# Redesigning an antibody Fv against galectin-3-binding protein

The target was the SRCR domain of rat galectin-3-binding protein.

Target sequence: MRLVNGASASEGRVEIFYRGRWGTVCDNLWNLLDAHVVCRALGYENATQALSRAAFGPGKGPIMLDEVECTGNESSLANCSSLGWMVSHCGHEKDAGVVCS

Starting Fv, with each chain numbered sequentially: VH: DVQLQESGPSLVKPSQTLSLTCSVTGDSTKYFQVSWIRKFPGNRLEYMGYVTFNGYSEYNPSLKSRISITRDTSKNQYYLDLNSVTTEDTATYYCANDDFDYWGQGTLVTVSA VL: DIVLTQSPATLSVTPGNSVSLSCRASQSVYRNLHWYQQKSHESPRLLIKAASTLESGIPSRFSGSGSGTDFTLSINSVETEDFGMYFCQQSAVSPLTFGGGTKLEIK

Backbone model:
Amino acid sequence: MRLVNGASASEGRVEIFYRGRWGTVCDNLWNLLDAHVVCRALGYENATQALSRAAFGPGKGPIMLDEVECTGNESSLANCSSLGWMVSHCGHEKDAGVVCS
Amino acid sequence: DVQLQESGPSLVKPSQTLSLTCSVTGDSTKYFQVSWIRKFPGNRLEYMGYVTFNGYSEYNPSLKSRISITRDTSKNQYYLDLNSVTTEDTATYYCANDDFDYWGQGTLVTVSA
Amino acid sequence: DIVLTQSPATLSVTPGNSVSLSCRASQSVYRNLHWYQQKSHESPRLLIKAASTLESGIPSRFSGSGSGTDFTLSINSVETEDFGMYFCQQSAVSPLTFGGGTKLEIK
Repeated sequence: MRLVNGASASEGRVEIFYRGRWGTVCDNLWNLLDAHVVCRALGYENATQALSRAAFGPGKGPIMLDEVECTGNESSLANCSSLGWMVSHCGHEKDAGVVCS
Repeated sequence: DVQLQESGPSLVKPSQTLSLTCSVTGDSTKYFQVSWIRKFPGNRLEYMGYVTFNGYSEYNPSLKSRISITRDTSKNQYYLDLNSVTTEDTATYYCANDDFDYWGQGTLVTVSA
Repeated sequence: DIVLTQSPATLSVTPGNSVSLSCRASQSVYRNLHWYQQKSHESPRLLIKAASTLESGIPSRFSGSGSGTDFTLSINSVETEDFGMYFCQQSAVSPLTFGGGTKLEIK
């Protein structure tokens, strides 16, 4: 998992590596609880923002996760509820991002 | 809080370019993003497009050949340009933030010869 | 494009009574359906996001339900300030689209 196209390493578009490919996360239901899981998994304390609609620019590759619904306590996005891997009708104009602290 | 306000001409002639400005004031973050929406006579709403805080734009395919949405970060202003207007482009034009929980008051633009 | 069909087009109600407004999507939007109120000469106001989440500052008499293709906005004990237009909007599939609206008016 990585953050791409931010002004620093602590912010950017969320990208996930799965089955040999990098892909993105769709912003459907994307919220601060989901962002906390991302930021903590990357070694930050918490998120300050959950951003939608390709705020950090559109990515490429498959949409890896859609309708992510974390409780905020998961160790990674893979442990959160979602539609399942690579199940989405989103385009990259809906790529999710975070700002970590 | 954040306030948005649309400004521009209220009357545009057919075949001209409609140009509107959305001015954002108040406690917006640097991540603030703006969408444009219009309301036709008869209460039909149409999403037009948006621009991200980094300057990327995405448009409704129905308008893609005629629309440009841009921003000026130094002025905290967002711009809508709609080319080659017809009377069917007569509408009230709104700007709104990404979550659509802040809207401008709207500006009526009439396209008439 | 996803078509959102709102019904009824006009709903007349006596203040104090409860109402339900319908929005139906032409294909599944999952829970990515939002509700707005627009009174005369005002901008749209977000009421409900993600089918059922009440926006901050919106009275608890408003509630939303549904998923997939069929969605409902409910108003318990309608107050005089509630009269106006109500729109649904989907965010699941680009381009974003709005329903045709329901006018809530005094009976």

All structures and binding changes described here are a computational model's predictions, not experimental observations.

## Round 1: H:Y31R, H:F53I, H:D98E and L:L96Y

Consider these swaps in the heavy (H:) and light (L:) chains; target residues carry no prefix. H:Y31, in CDR-H1, hydrogen-bonded to E11 and lay against E11, Q49, L51 and V99. H:F53 rested on A55 and F56, H:D98 formed a salt bridge with R53, and L:L96 grazed R53.

Relative to the starting baseline, predicted affinity fell sharply. The variant could not be placed reliably on the target, so no single swap could be blamed.

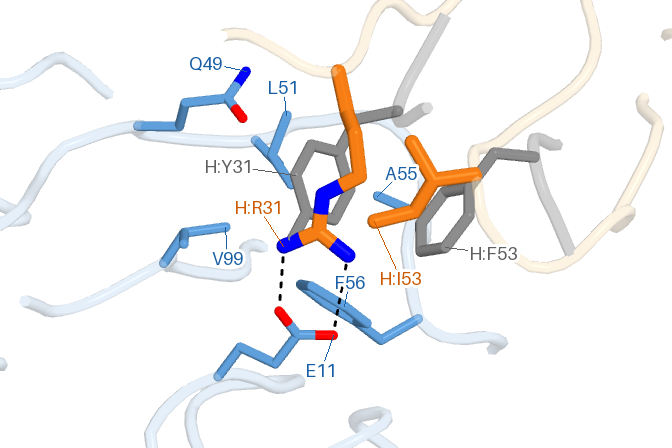
H:Y31R and H:F53I near E11, Q49, L51, A55, F56 and V99, with old side chains gray, new ones orange and target residues blue. Each close-up shows one of several predicted models, with close polar atoms joined by dashes; the text goes by what most predictions agree on, which may be fewer bonds.

## Round 2: H:Y31L and H:N54H

The H:Y31 ring again gave up its site beside E11, while H:N54, in CDR-H2, had only brushed N5, A55 and F56.

Binding was predicted to be severely impaired, and the complex was too uncertain to read. Leucine lacks tyrosine's hydroxyl and flat ring, a plausible cost, though the histidine may have contributed.

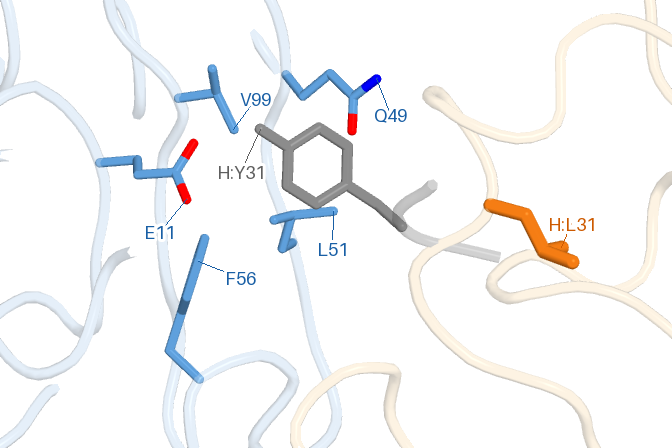
H:Y31L with E11, Q49, L51, F56 and V99.

## Round 3: H:E58G, L:R31N, L:N32H and L:A92L

H:E58 lay against E93. In CDR-L1, L:R31 touched L29 and paired with E69, while L:N32 touched N28 and hydrogen-bonded to E67. L:A92 skimmed N28, C90 and K94.

Modelled binding deteriorated steeply versus the baseline, again without a dependable structure. Removing the charge opposite E69 was one possible cause among several.

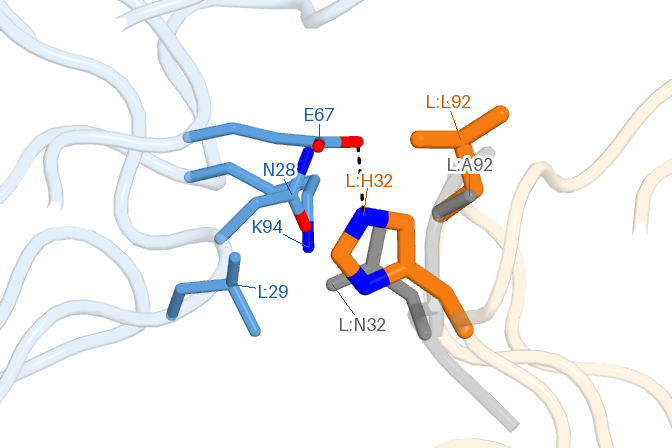
L:N32H and L:A92L with N28, L29, E67 and K94.

## Round 4: L:L96D

L:L96, in CDR-L3, made only glancing contact with R53. Its swap to aspartate appeared to boost predicted binding, and this variant became the baseline.

L:D96 formed a salt bridge with R53, and H:Y47 settled against the same arginine, although the H:S35 hydrogen bond and H:D98 salt bridge to it were lost. An acid probably suited this positively charged neighbor better than a hydrophobic side chain did.

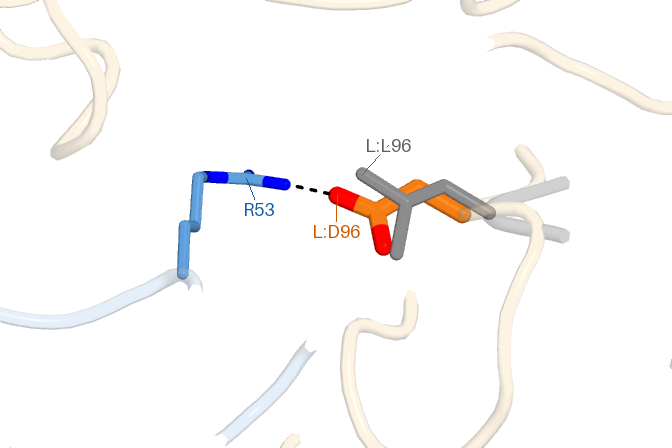
L:L96D with R53.

## Round 5: H:N54K and L:Y30R

H:N54 sat at the edge of A55 and F56, and L:Y30 leaned on E67, L83 and H89. With both swaps, computed affinity rose, and both were carried forward.

H:K54 hydrogen-bonded to the N5 backbone and lay along F56. L:R30 kept E67 and L83 but left H89. Lysine's reach and arginine's charge near an acid could each have helped.

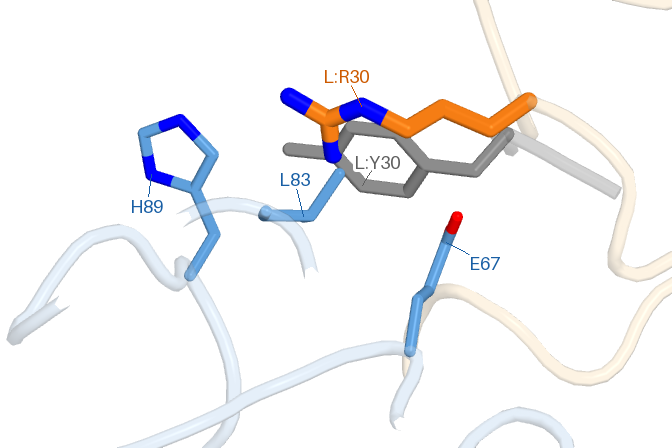
L:Y30R with E67, L83 and H89.

## Round 6: L:R30W

L:R30 rested against E67 and L83. Binding-wise, the tryptophan variant was predicted to be impaired, so arginine stayed.

L:W30 kept those neighbors and added H89, while H:Y56 gained contact with G57. More contact was not enough, which suggested that positive charge near E67 mattered more than aromatic surface.

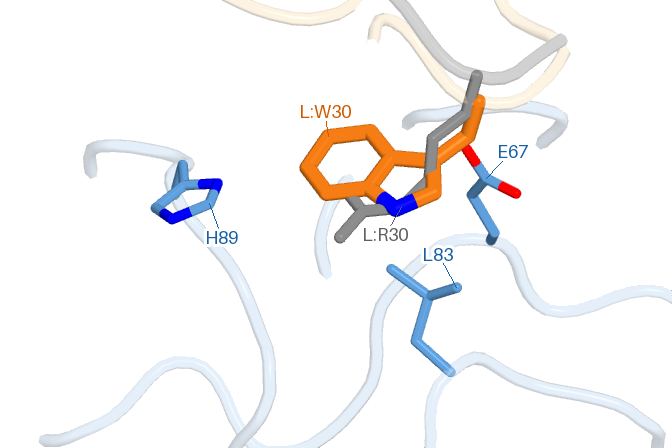
L:R30W with E67, L83 and H89.

## Round 7: H:F53Y, H:K54N, L:N32H and L:S91P

H:F53 covered A55 and F56, H:K54 reached the N5 backbone and F56, L:N32 engaged N28 and E67, and the L:S91 backbone bonded to K94. Together, the swaps weakened modelled binding versus the baseline.

H:Y53, L:H32 and L:P91 preserved their predecessors' contacts, and the histidine added L29. H:N54 bonded to the A55 backbone instead of holding N5 and F56, and H:D98 lost a backbone hydrogen bond to R53. Those losses may have outweighed small gains elsewhere.

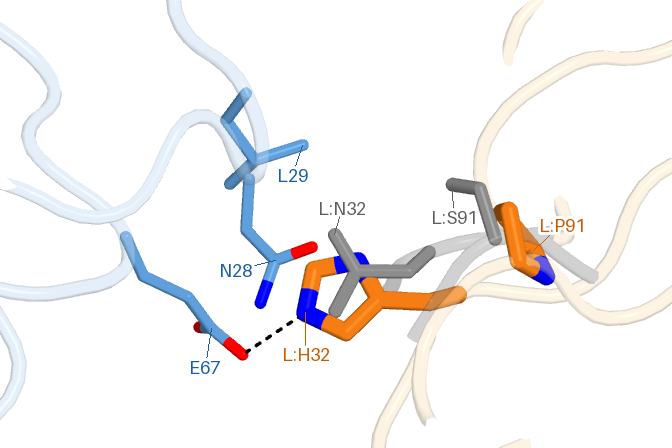
L:N32H and L:S91P with N28, L29 and E67.

## Round 8: H:Y50N, H:D99E, L:V29I and L:E55L

H:Y50, in CDR-H2, lay against R53 and hydrogen-bonded to the backbones of R53 and E93. The other three residues had no persistent target contact. The combination appeared to strengthen predicted binding, and all four swaps entered the baseline.

H:N50 still touched R53 but lost the hydrogen bonds, H:E99 grazed A50, and the light-chain swaps stayed clear of the target. Meanwhile, H:Y56 gained a hydrogen bond to N5 and contact with F56 and G57. A smaller residue at H:50 may have let the loop settle closer, but no swap was tested alone.

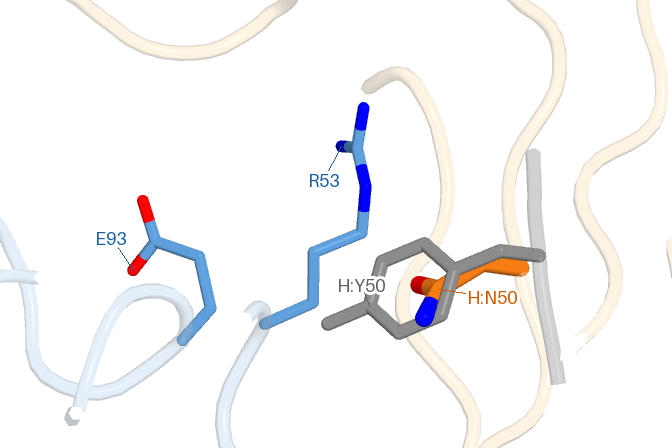
H:Y50N with R53 and E93.

## Round 9: H:Y56Q

Consider H:Y56, which now bonded to N5 and spread across F56, G57 and P58. Replacing it with glutamine lowered predicted affinity, leaving the baseline unchanged.

H:Q56 merely skimmed G57 and P58, and H:K54 lost F56. A new salt bridge from H:K30 to E11 did not compensate. This loop seemed to favor a broad ring bearing a hydrogen-bonding group.

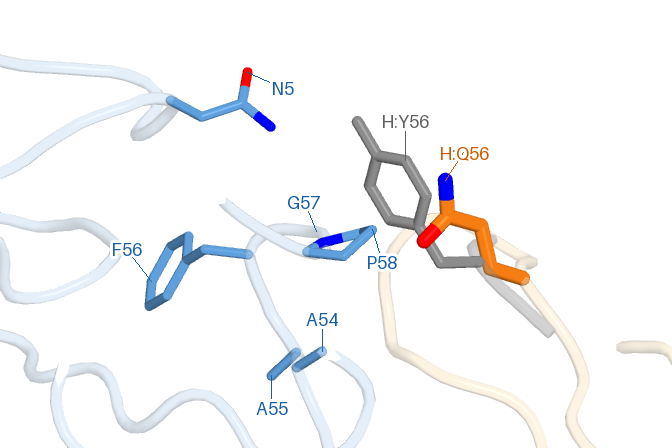
H:Y56Q with N5 and the A54 to P58 stretch.

## Round 10: H:D98E

H:D98, in CDR-H3, held R53 through close contact, a backbone hydrogen bond and a restored salt bridge. The glutamate variant's modelled binding was essentially unchanged, and aspartate was retained.

H:E98 lost the salt bridge but kept the other R53 contacts and hydrogen-bonded to S52. The longer acid apparently traded one polar interaction for others of similar worth.

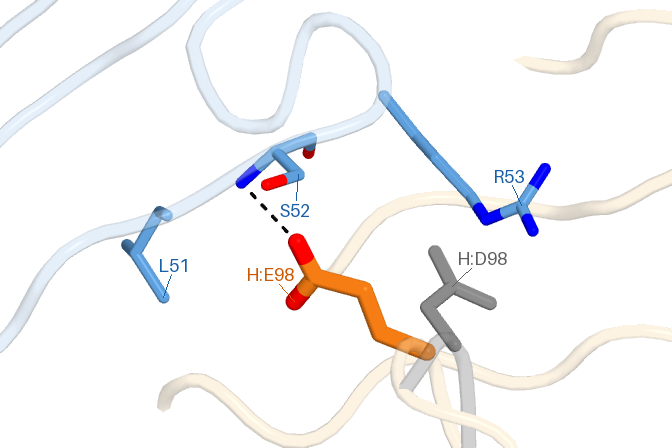
H:D98E with L51, S52 and R53.

## Round 11: H:Y31R and H:F53V

H:Y31 still bonded to E11 and covered Q49, L51 and V99, while H:F53 lay on A55 and F56. Predicted binding deteriorated drastically versus the baseline.

H:R31 formed a salt bridge with E11 and a backbone hydrogen bond to Q49, but lost the ring's snug contacts. H:V53 kept both neighbors, while H:Y56 slipped off F56 and P58. Charge pairing probably could not replace the ring's fit, though the smaller valine may also have hurt.

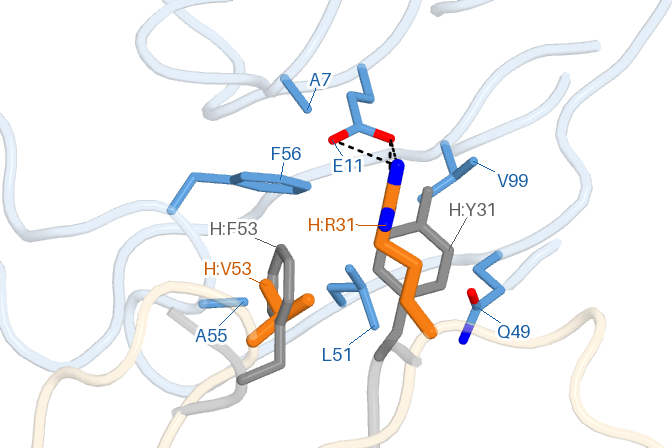
H:Y31R and H:F53V with E11, Q49, L51, A55, F56 and V99.

## Round 12: H:K54N and L:A92S

H:K54 engaged the N5 backbone and F56, whereas L:A92 only brushed N28, C90 and K94. The pair of swaps appeared to compromise computed binding and was dropped.

L:S92 behaved much like alanine. H:N54 kept only faint contacts, and H:Y56 lost P58, making the shortened side chain at H:54 the likelier cause.

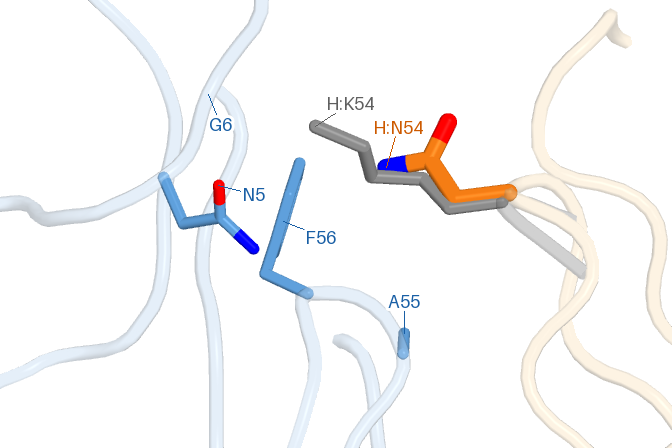
H:K54N with N5, G6, A55 and F56.

## Round 13: H:K54N and L:S94D

Consider the same lysine swap alongside one at L:S94, which touched and hydrogen-bonded to E93. Predicted affinity dropped far below the baseline.

H:N54 again gave up the N5 bond, and H:Y56 lost F56. L:D94 replaced a hydrogen bond with a negative charge beside E93. That repulsion probably explained why the loss exceeded the previous round's.

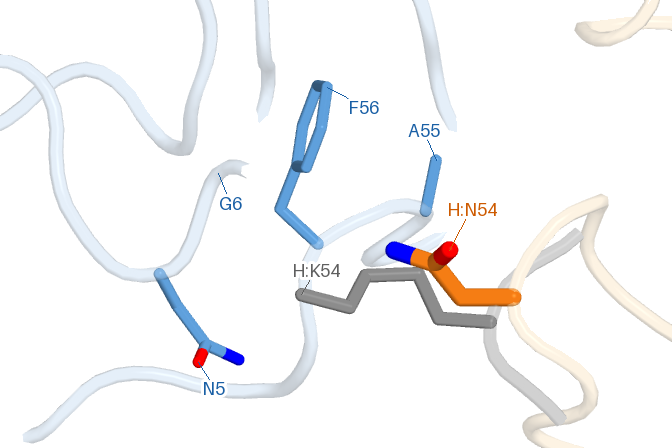
H:K54N beside N5, G6, A55 and F56.

## Round 14: H:Y31A

This swap alone removed the ring and hydroxyl that met E11, Q49, L51 and V99. Modelled binding was severely impaired, and no trustworthy complex emerged.

With nothing else changed, the result pointed to H:Y31 as an anchor, consistent with the large losses in variants carrying arginine or leucine there.

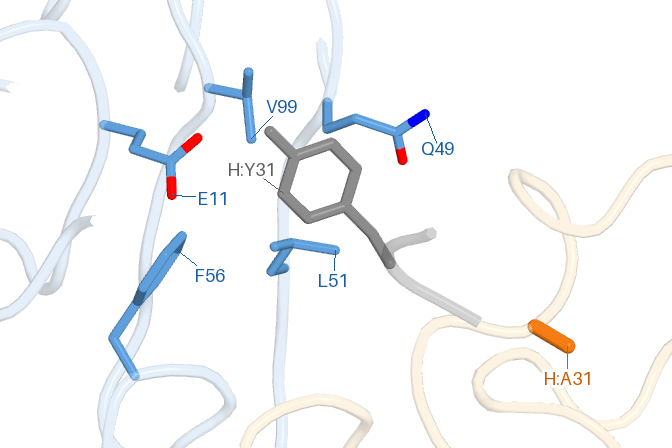
H:Y31A laid onto the baseline's pose, with E11, Q49, L51, F56 and V99.

## Round 15: L:A92L

L:A92, in CDR-L3, lightly touched N28, C90 and K94. With leucine there, predicted binding declined versus the baseline.

L:L92 added only a faint contact with E67, so the contacts did not explain the decline. Hydrophobic bulk may simply have suited these polar surroundings poorly.

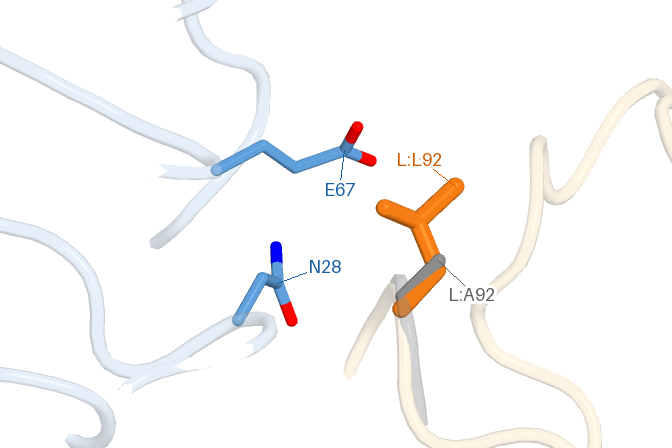
L:A92L with N28 and E67.

## Round 16: H:Q33N, H:Y56F, L:A92N and L:S94T

H:Q33 bonded to the S52 backbone and touched A55, H:Y56 spanned N5 and F56 to P58, L:A92 made light contacts, and L:S94 bonded to E93. These swaps appeared to reduce predicted binding and were not kept.

H:N33 lost the S52 bond. H:F56 kept G57 and P58 but lost N5 and F56, and the H:D98 salt bridge disappeared. L:N92 remained peripheral, and L:T94 preserved the E93 bond. The missing polar links were the likeliest cause.

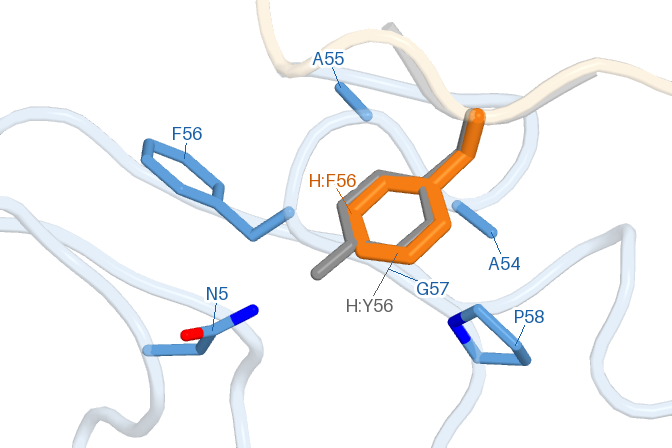
H:Y56F with N5 and the A54 to P58 stretch.

## The resulting design

The best design came from round 8 and carried H:Y50N, H:N54K, H:D99E, L:V29I, L:Y30R, L:E55L and L:L96D. It was predicted to bind far better than the start, with a confidently modelled interface in which L:R30 also formed a salt bridge with E67.

Final sequence: VH: DVQLQESGPSLVKPSQTLSLTCSVTGDSTKYFQVSWIRKFPGNRLEYMGNVTFKGYSEYNPSLKSRISITRDTSKNQYYLDLNSVTTEDTATYYCANDEFDYWGQGTLVTVSA VL: DIVLTQSPATLSVTPGNSVSLSCRASQSIRRNLHWYQQKSHESPRLLIKAASTLLSGIPSRFSGSGSGTDFTLSINSVETEDFGMYFCQQSAVSPDTFGGGTKLEIK

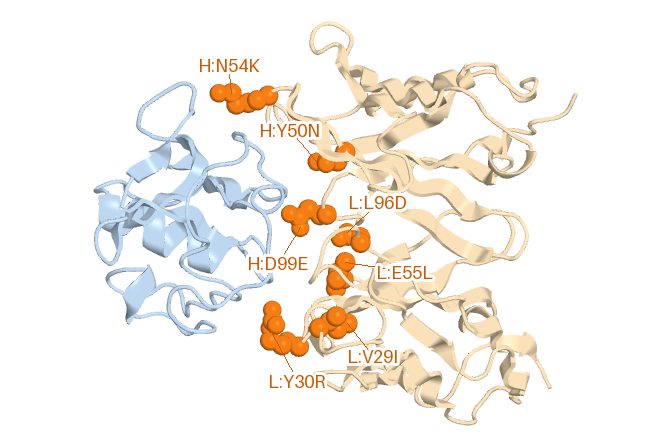
The final complex, with the target pale blue, the binder pale orange and side chains that differ from the start as orange spheres.

## What the predictions favored

The predictions favored tyrosine at H:31, covering Q49, L51 and V99 while bonding to E11. They favored acids around R53: aspartate at L:96 and either aspartate or glutamate at H:98. Along N5 and the A55 to P58 loop, the preferred set was phenylalanine at H:53, lysine at H:54 and tyrosine at H:56, with the clearest evidence for the tyrosine.

The acidic E67 and E69 were best met by arginines at L:30 and L:31, though only L:30 was varied alone. E93 paired with a small, neutral hydroxyl side chain at L:94.

The predictions argued against replacing H:Y31, shortening H:K54, putting an acid beside E93, or adding hydrophobic bulk at L:30 or L:92.